# Nanobody designs against a Eubacteriales DUF5067 domain-containing protein

Target: MMKKRLVRWLAFLAAAMFLFTGCGAKDFSMKEDMGIKVDGKWYPIFQDAAPLLSALGSDYELFAAPSCLYDGEDKEFAYAGCSVFTNPGNGGIDVWYIIRLTDDSLETARGIKVGDTKDAVVKAYGDKYYMESDYQMVYSISGKQGDLASPCMIIDFENDKVSCIEIYYPTNV

Starting nanobody, the first parent (both chains numbered sequentially): EVQLVESGGGVVQPGGSLRLSCVASRISRHNNVMAWYRQTPGNQRDWLATISIQGITNYADSVKGRFTVSRDNAKNTVYLQMNSLRPEDTALYYCRDWDSGYWGQGTLVTVSS

Backbone model:
Amino acid sequence: MMKKRLVRWLAFLAAAMFLFTGCGAKDFSMKEDMGIKVDGKWYPIFQDAAPLLSALGSDYELFAAPSCLYDGEDKEFAYAGCSVFTNPGNGGIDVWYIIRLTDDSLETARGIKVGDTKDAVVKAYGDKYYMESDYQMVYSISGKQGDLASPCMIIDFENDKVSCIEIYYPTNV
Amino acid sequence: EVQLVESGGGVVQPGGSLRLSCVASRISRHNNVMAWYRQTPGNQRDWLATISIQGITNYADSVKGRFTVSRDNAKNTVYLQMNSLRPEDTALYYCRDWDSGYWGQGTLVTVSS
């Protein structure tokens, strides 16, 4: 008698879990999504870049130029599979405001990588996105298309596969 | 993605002038800071100038006073006016959309004596 009731309860829990995952992911958020995971450790965006750069290593090409927005230099740290962009907006400290992923060496907070399908992205992040173009999907904090001040994740697709992922904290607002 | 096309390179005598153009195929949603670089054989690309979307500019000391960067935001175009050209200005000139990390193909400038 208990075994039949337990089996029905487990099947109900499994169905509820499918409905939960099929009905919607958590909303895109600053705390949980606006950063990058490297070797299991979370690095939030718009912070001192030094910890993130230490985790990524020293095998980058550096591009630097005087900032038009701040005193100091804007920089790109270009790795084989990603680039990190910094500005000196916190008293000359390199603060990262973009990471762009171009291969599958890193993943987003919810586990999406370059090469994943659009369906995998929507399963992980939900359907509260907008298309900036035929190939470019945006999840933003504001959820409003045309809001250029909103922190966002931008996903480019090629042949229904993720070709590029960008986590972007706008600094010219 | 942004595609960048430089043009206006050519051969000029020392003391002459050239105007380079860089046309972007799409408007960047980033800060849209545009930069000019140049490269000579066997060397790294050298930064020359930047211009923000608001028109704030910066120049390398080697070109300050001779080169002027400007932009026409309605045409998604950035210009490099190069005056008082010298043989050492001979290089492949690139534009870059800073925040996107995209480069153009380059345009060749030759200053021959």

All structures and binding outcomes here are computational predictions, and none comes from an assay.

## p.Arg26His, p.Asn31Asp, p.Arg96Ala

Problem: Rate these replacements as a modification to binding.

Solution: Very harmful, most likely. In the parent, CDR1 Arg26 hydrogen-bonds to target Tyr135, Asn31 has no steady partner, and CDR3 Arg96 forms a salt bridge with target Glu76. Alanine cannot keep that bridge, but the variant has no reliable pose to show which change matters.

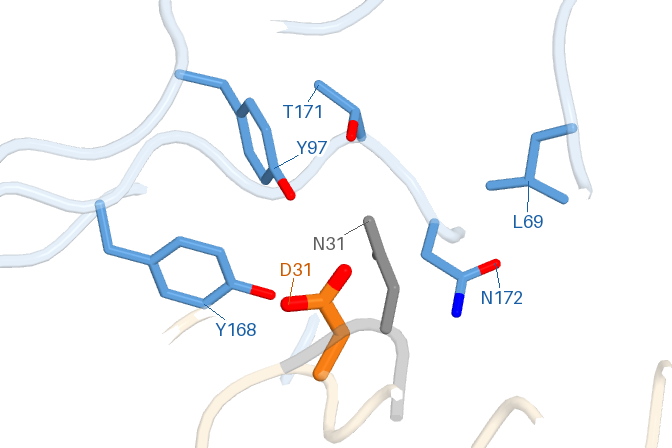
Binder p.Asn31Asp near target Tyr97, Tyr168 and Asn172, with the old side chain gray, the new orange and target residues blue. These views use one predicted model apiece and draw its polar contacts as dashes; some don't hold up in repeat predictions, and the text doesn't count them.

## p.Gly101Glu

Problem: After this replacement, does the binder bind more or less avidly?

Solution: Far less avidly, the prediction suggests. CDR3 Gly101 only grazes target Glu76, Phe85 and Arg100. Glutamate adds bulk and may repel Glu76, though its placement is uncertain.

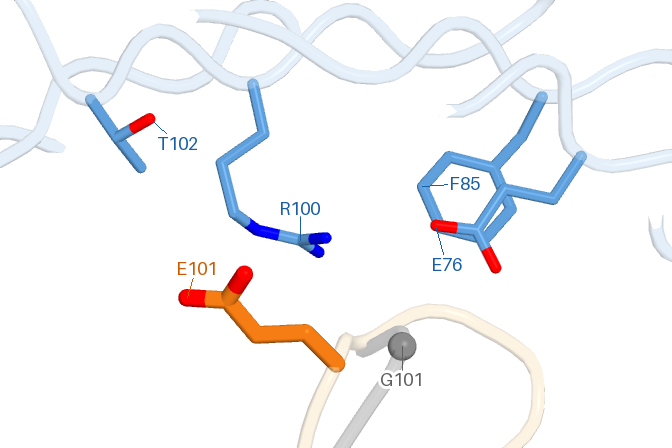
Binder p.Gly101Glu with target Glu76, Phe85 and Arg100.

## p.Arg29Lys, p.Ile51Val, p.Gly101Tyr

Problem: State whether these replacements are favourable or unfavourable for binding.

Solution: Unfavourable, as modelled. CDR1 Arg29 rests against target Leu148 and Ile154, while CDR2 Ile51 skims target Cys68. Lysine may cover less surface, or tyrosine may crowd position 101; no dependable pose decides between them.

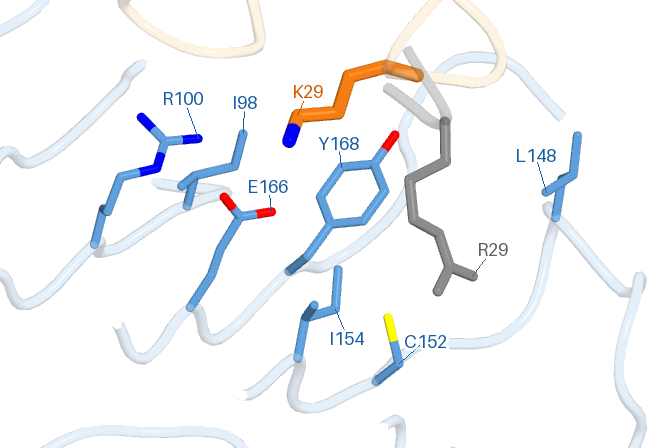
Binder p.Arg29Lys, overlaid on the parent's pose, with target Leu148 and Ile154.

## p.Ser100Val

Problem: Would this replacement disrupt binding?

Solution: Yes, disruption is predicted. The backbone of CDR3 Ser100 hydrogen-bonds to target Arg100. Branched valine may restrict the loop's shape, although the resulting contacts are unresolved.

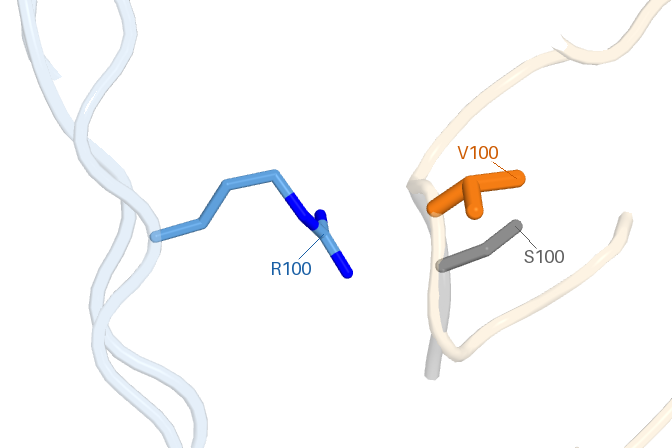
Binder p.Ser100Val with target Arg100.

## p.Arg29Leu, p.Ile53Ala, p.Asp99His

Problem: Rate this combination's effect on binding.

Solution: Strongly harmful, most likely, with no settled pose. CDR3 Asp99 hydrogen-bonds to target Tyr97, and histidine removes its carboxylate. Shortening binder Arg29 could also contribute, whereas CDR2 Ile53 merely brushes target Asn172.

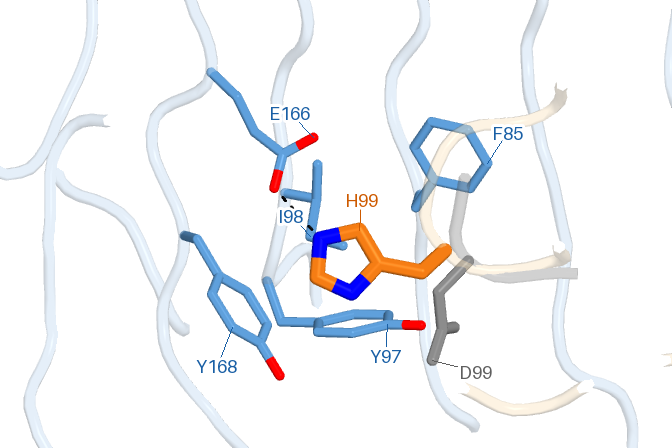
Binder p.Asp99His with target Phe85, Tyr97 and Ile98.

## p.Thr50Trp, p.Gln54His, p.Trp98Val

Problem: After these replacements, is binding more or less avid?

Solution: Less avid, the model suggests, and the pose is uncertain. CDR3 Trp98 spreads across target Phe63, Ala64, Ala65, Asp74 and Lys75, probably too broad a surface for valine. In CDR2, Thr50 meets target Cys68, where tryptophan may not fit, and Gln54 is peripheral.

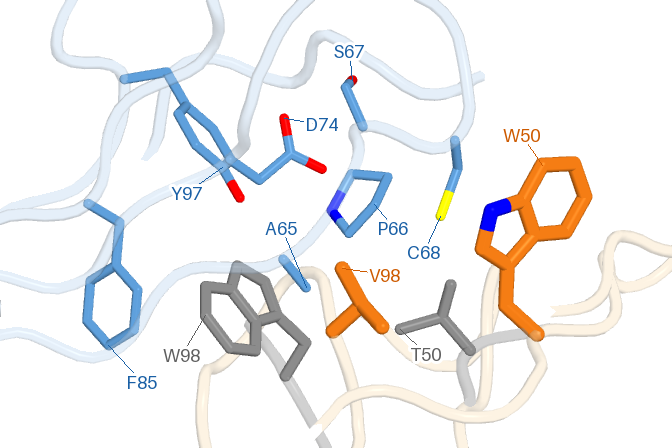
Binder p.Trp98Val and p.Thr50Trp with target Ala65, Cys68 and Asp74.

## p.Arg96Glu

Problem: State whether this replacement favours binding.

Solution: It is predicted to be very unfavourable. Binder Arg96 lies against target Phe63 and pairs with Glu76. Reversing its charge presumably turns attraction into repulsion, and no convincing pose remains.

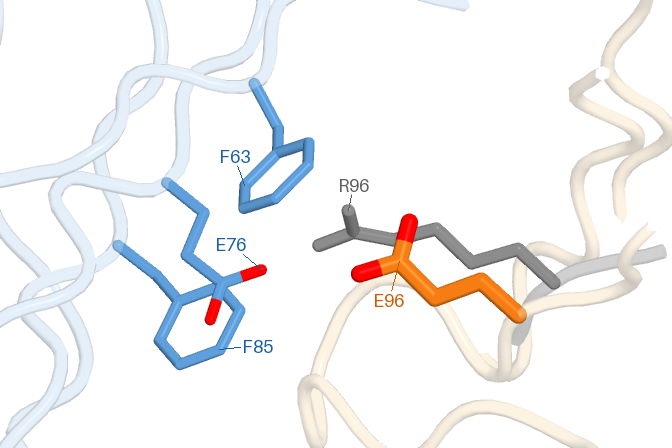
Binder p.Arg96Glu with target Phe63, Glu76 and Phe85.

## p.Gln54Glu, p.Gly101Glu

Problem: Would this pair disrupt binding?

Solution: Yes, binding is predicted to weaken. Binder Glu101 gains a hydrogen bond to target Ser83 and contact with Phe85, but sits near the like charge of Glu76, which may outweigh both. Binder Asn31 now meets target Asn172. Glu54, like the glutamine, hardly reaches Asn172, so contacts do not explain why the loss is milder than with p.Gly101Glu alone.

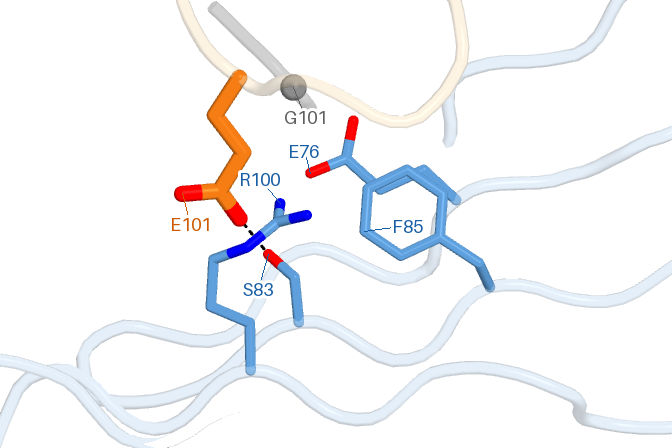
Binder p.Gly101Glu with target Glu76, Ser83, Phe85 and Arg100.

## p.Arg29Tyr, p.Ile53Pro, p.Arg96Ser

Problem: Rate these replacements for binding.

Solution: Very harmful, most likely. Serine cannot supply the binder's salt bridge to target Glu76. Tyrosine may fit poorly beside target Leu148 and Ile154, and proline may distort CDR2. Without a trustworthy pose, the causes stay entangled.

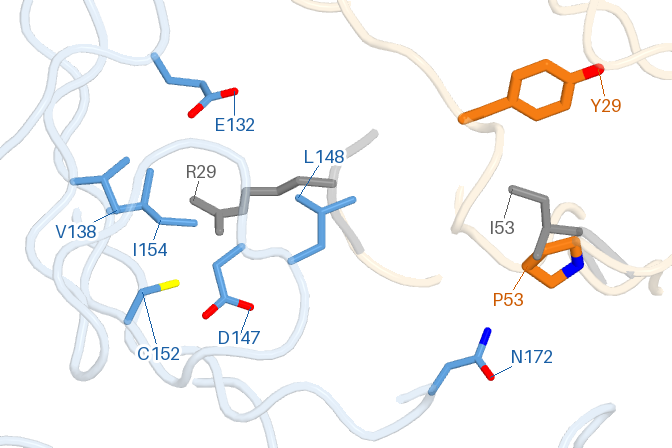
Binder p.Arg29Tyr and p.Ile53Pro, overlaid on the parent's pose, with target Leu148, Ile154 and Asn172.

## p.Gln54Glu, p.Asp99Glu, p.Gly101Glu

Problem: After these replacements, does the binder bind more or less avidly?

Solution: More avidly, the prediction suggests, and this design becomes the parent. Binder Glu99 keeps aspartate's hydrogen bonds to target Tyr97 and Arg100 and also reaches Ile98. Binder Glu101, still near target Glu76, contacts Ser83 and Phe85 and forms a salt bridge with Arg100. Glu54 stays peripheral.

Elsewhere, binder Arg29 pairs with target Glu132 and Asn31 meets target Asn172, while binder Arg26 and Ser100 lose hydrogen bonds. Only p.Asp99Glu separates this design from the earlier p.Gln54Glu and p.Gly101Glu pair, so it makes the difference in this background. Its extra methylene may let CDR3 settle with Glu101's charge compensated.

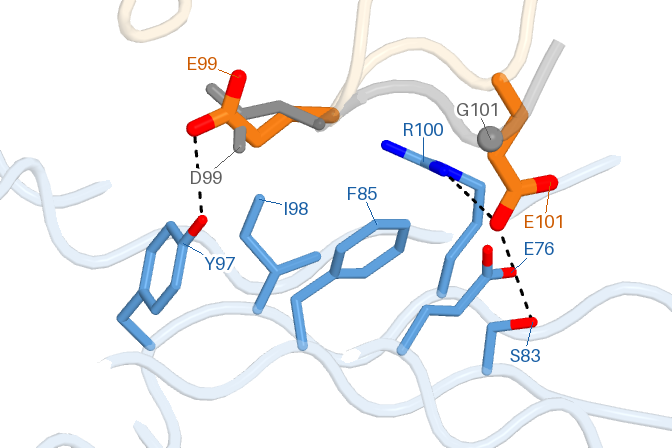
Binder p.Asp99Glu and p.Gly101Glu with target Glu76, Ser83, Tyr97, Ile98 and Arg100.

## p.Thr50Ile, p.Asn58His, p.Arg96Met

Problem: State whether this combination is favourable or unfavourable.

Solution: Very unfavourable, as modelled, with no reliable pose. In CDR2, Thr50 skims target Pro66 and Cys68, and Asn58 hydrogen-bonds to the backbone of target Ser67. Either change could matter, but uncharged methionine at 96 again forfeits the bridge to target Glu76.

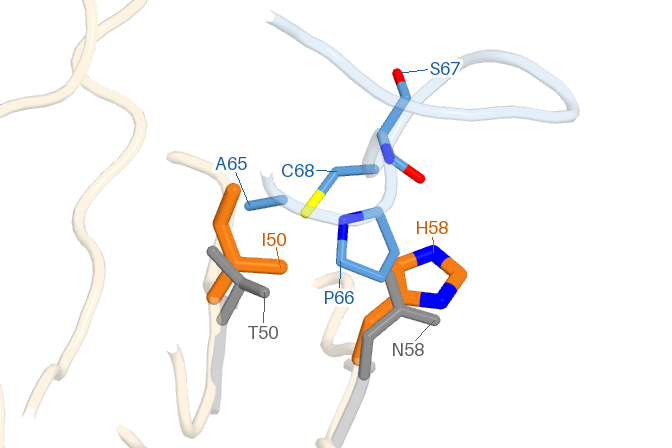
Binder p.Asn58His and p.Thr50Ile with target Pro66, Ser67 and Cys68.

## p.Asn58His, p.Ser100Gly

Problem: Would these replacements disrupt binding?

Solution: No, they are predicted to enhance it, and both enter the parent. Binder His58 preserves asparagine's contacts with target Pro66 and Ser67 while extending to Cys68. Binder Gly100, like serine, only grazes target Arg100, but may relax the loop. Binder Asn31 loses its hold on target Asn172. Neither replacement is tested alone, so the gain belongs to the pair.

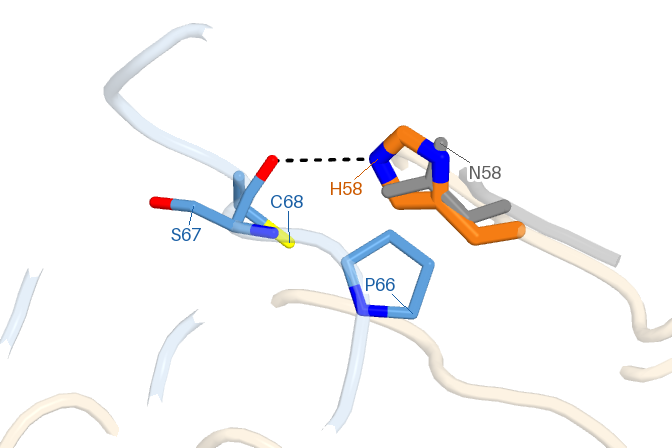
Binder p.Asn58His with target Pro66, Ser67 and Cys68.

## p.Arg26Val, p.Thr50Leu, p.Glu99Arg

Problem: Rate this set as a modification to binding.

Solution: Severely harmful, most likely. Valine cannot replace binder Arg26's hydrogen bond to target Tyr135, present in this parent, and leucine adds bulk near target Cys68. Arginine at 99 may upset the fit against target Tyr97 and repel Arg100. No firm pose separates these possibilities.

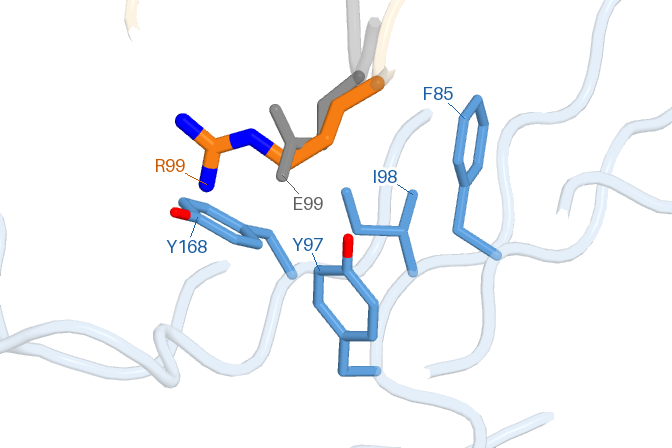
Binder p.Glu99Arg, overlaid on the parent's pose, with target Tyr97 and Ile98.

## p.Asn31Lys

Problem: After this replacement, is binding more or less avid?

Solution: Less avid, according to the model. CDR1 Asn31 lightly touches target Tyr97, Tyr168, Thr171 and Asn172, whereas lysine presses against Asn172. That added contact does not explain the loss.

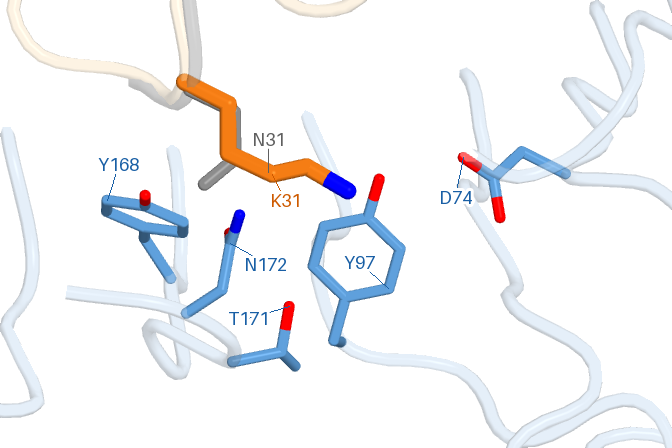
Binder p.Asn31Lys with target Tyr97, Tyr168 and Asn172.

## p.Val33Ile

Problem: State whether this replacement is favourable or unfavourable.

Solution: Favourable, as predicted here, and it joins the parent. CDR1 Val33 has no steady partner, while isoleucine just reaches target Asp74, and binder Trp98 loses contact with target Ala65. The extra carbon may support the binding loops, but the contacts offer no clear explanation.

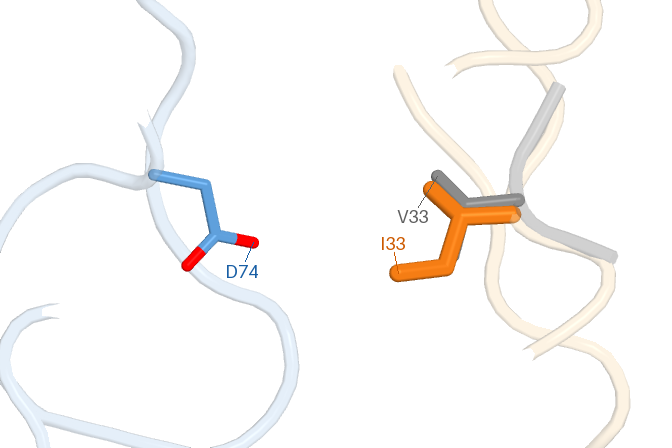
Binder p.Val33Ile with target Asp74.

## p.His58Val, p.Glu99Met

Problem: Would this pair disrupt binding?

Solution: Yes, severe disruption is predicted, leaving no credible pose. Valine lacks binder His58's ability to hydrogen-bond to target Ser67, and methionine lacks binder Glu99's carboxylate for target Tyr97. Hydrophobic contact probably cannot substitute at one or both sites.

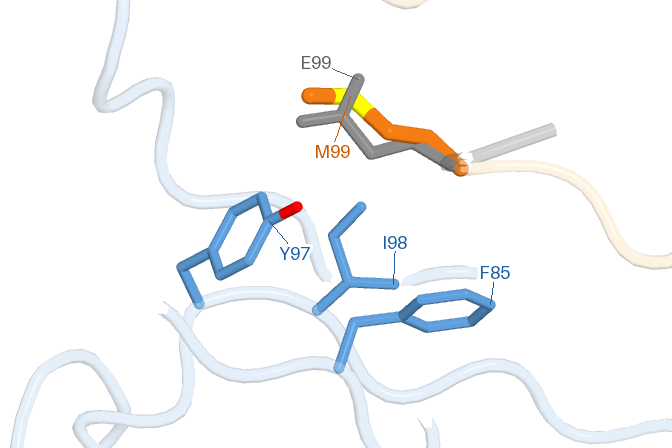
Binder p.Glu99Met with target Phe85, Tyr97 and Ile98.

## What this target wants

The best design carries p.Val33Ile, p.Gln54Glu, p.Asn58His, p.Asp99Glu, p.Ser100Gly and p.Gly101Glu. Its predicted binding far exceeds the starting nanobody's, with a moderately confident interface.

Final sequence: EVQLVESGGGVVQPGGSLRLSCVASRISRHNNIMAWYRQTPGNQRDWLATISIEGITHYADSVKGRFTVSRDNAKNTVYLQMNSLRPEDTALYYCRDWEGEYWGQGTLVTVSS

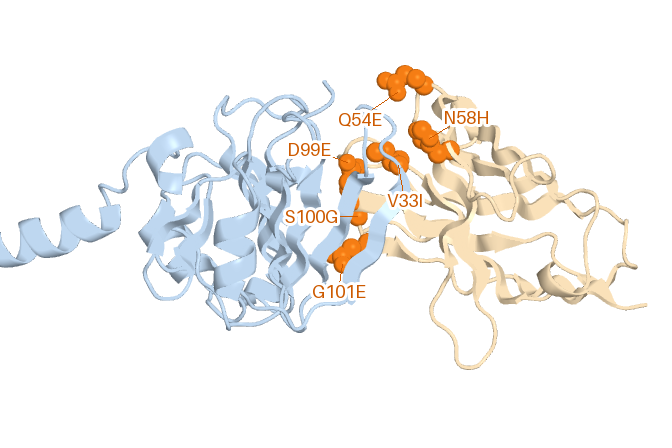
The final complex, with target pale blue, binder pale orange and replaced side chains as orange spheres.

The predictions favour a CDR3 with positive Arg96 opposite target Glu76, broad aromatic Trp98 against target Phe63, and acidic Glu99 at target Tyr97. Binder Glu101 pairs with target Arg100, but appears in improved designs only alongside Glu99.

Binder Trp47, Ser52, Ile56 and His58 cover the target's Ala65 to Cys68 stretch, with histidine supplying both a ring and a hydrogen bond. In CDR1, Arg29 and His30 engage target Glu132 and Glu166, and the model prefers isoleucine to valine at 33.

The predictions argue against reversing the charge at binder position 96, valine at 100 and lysine at 31. Neutral residues at 96, non-acidic residues at 99, bulkier residues at 50 and replacing Arg29 or Trp98 also look risky, though that evidence comes only from combined replacements.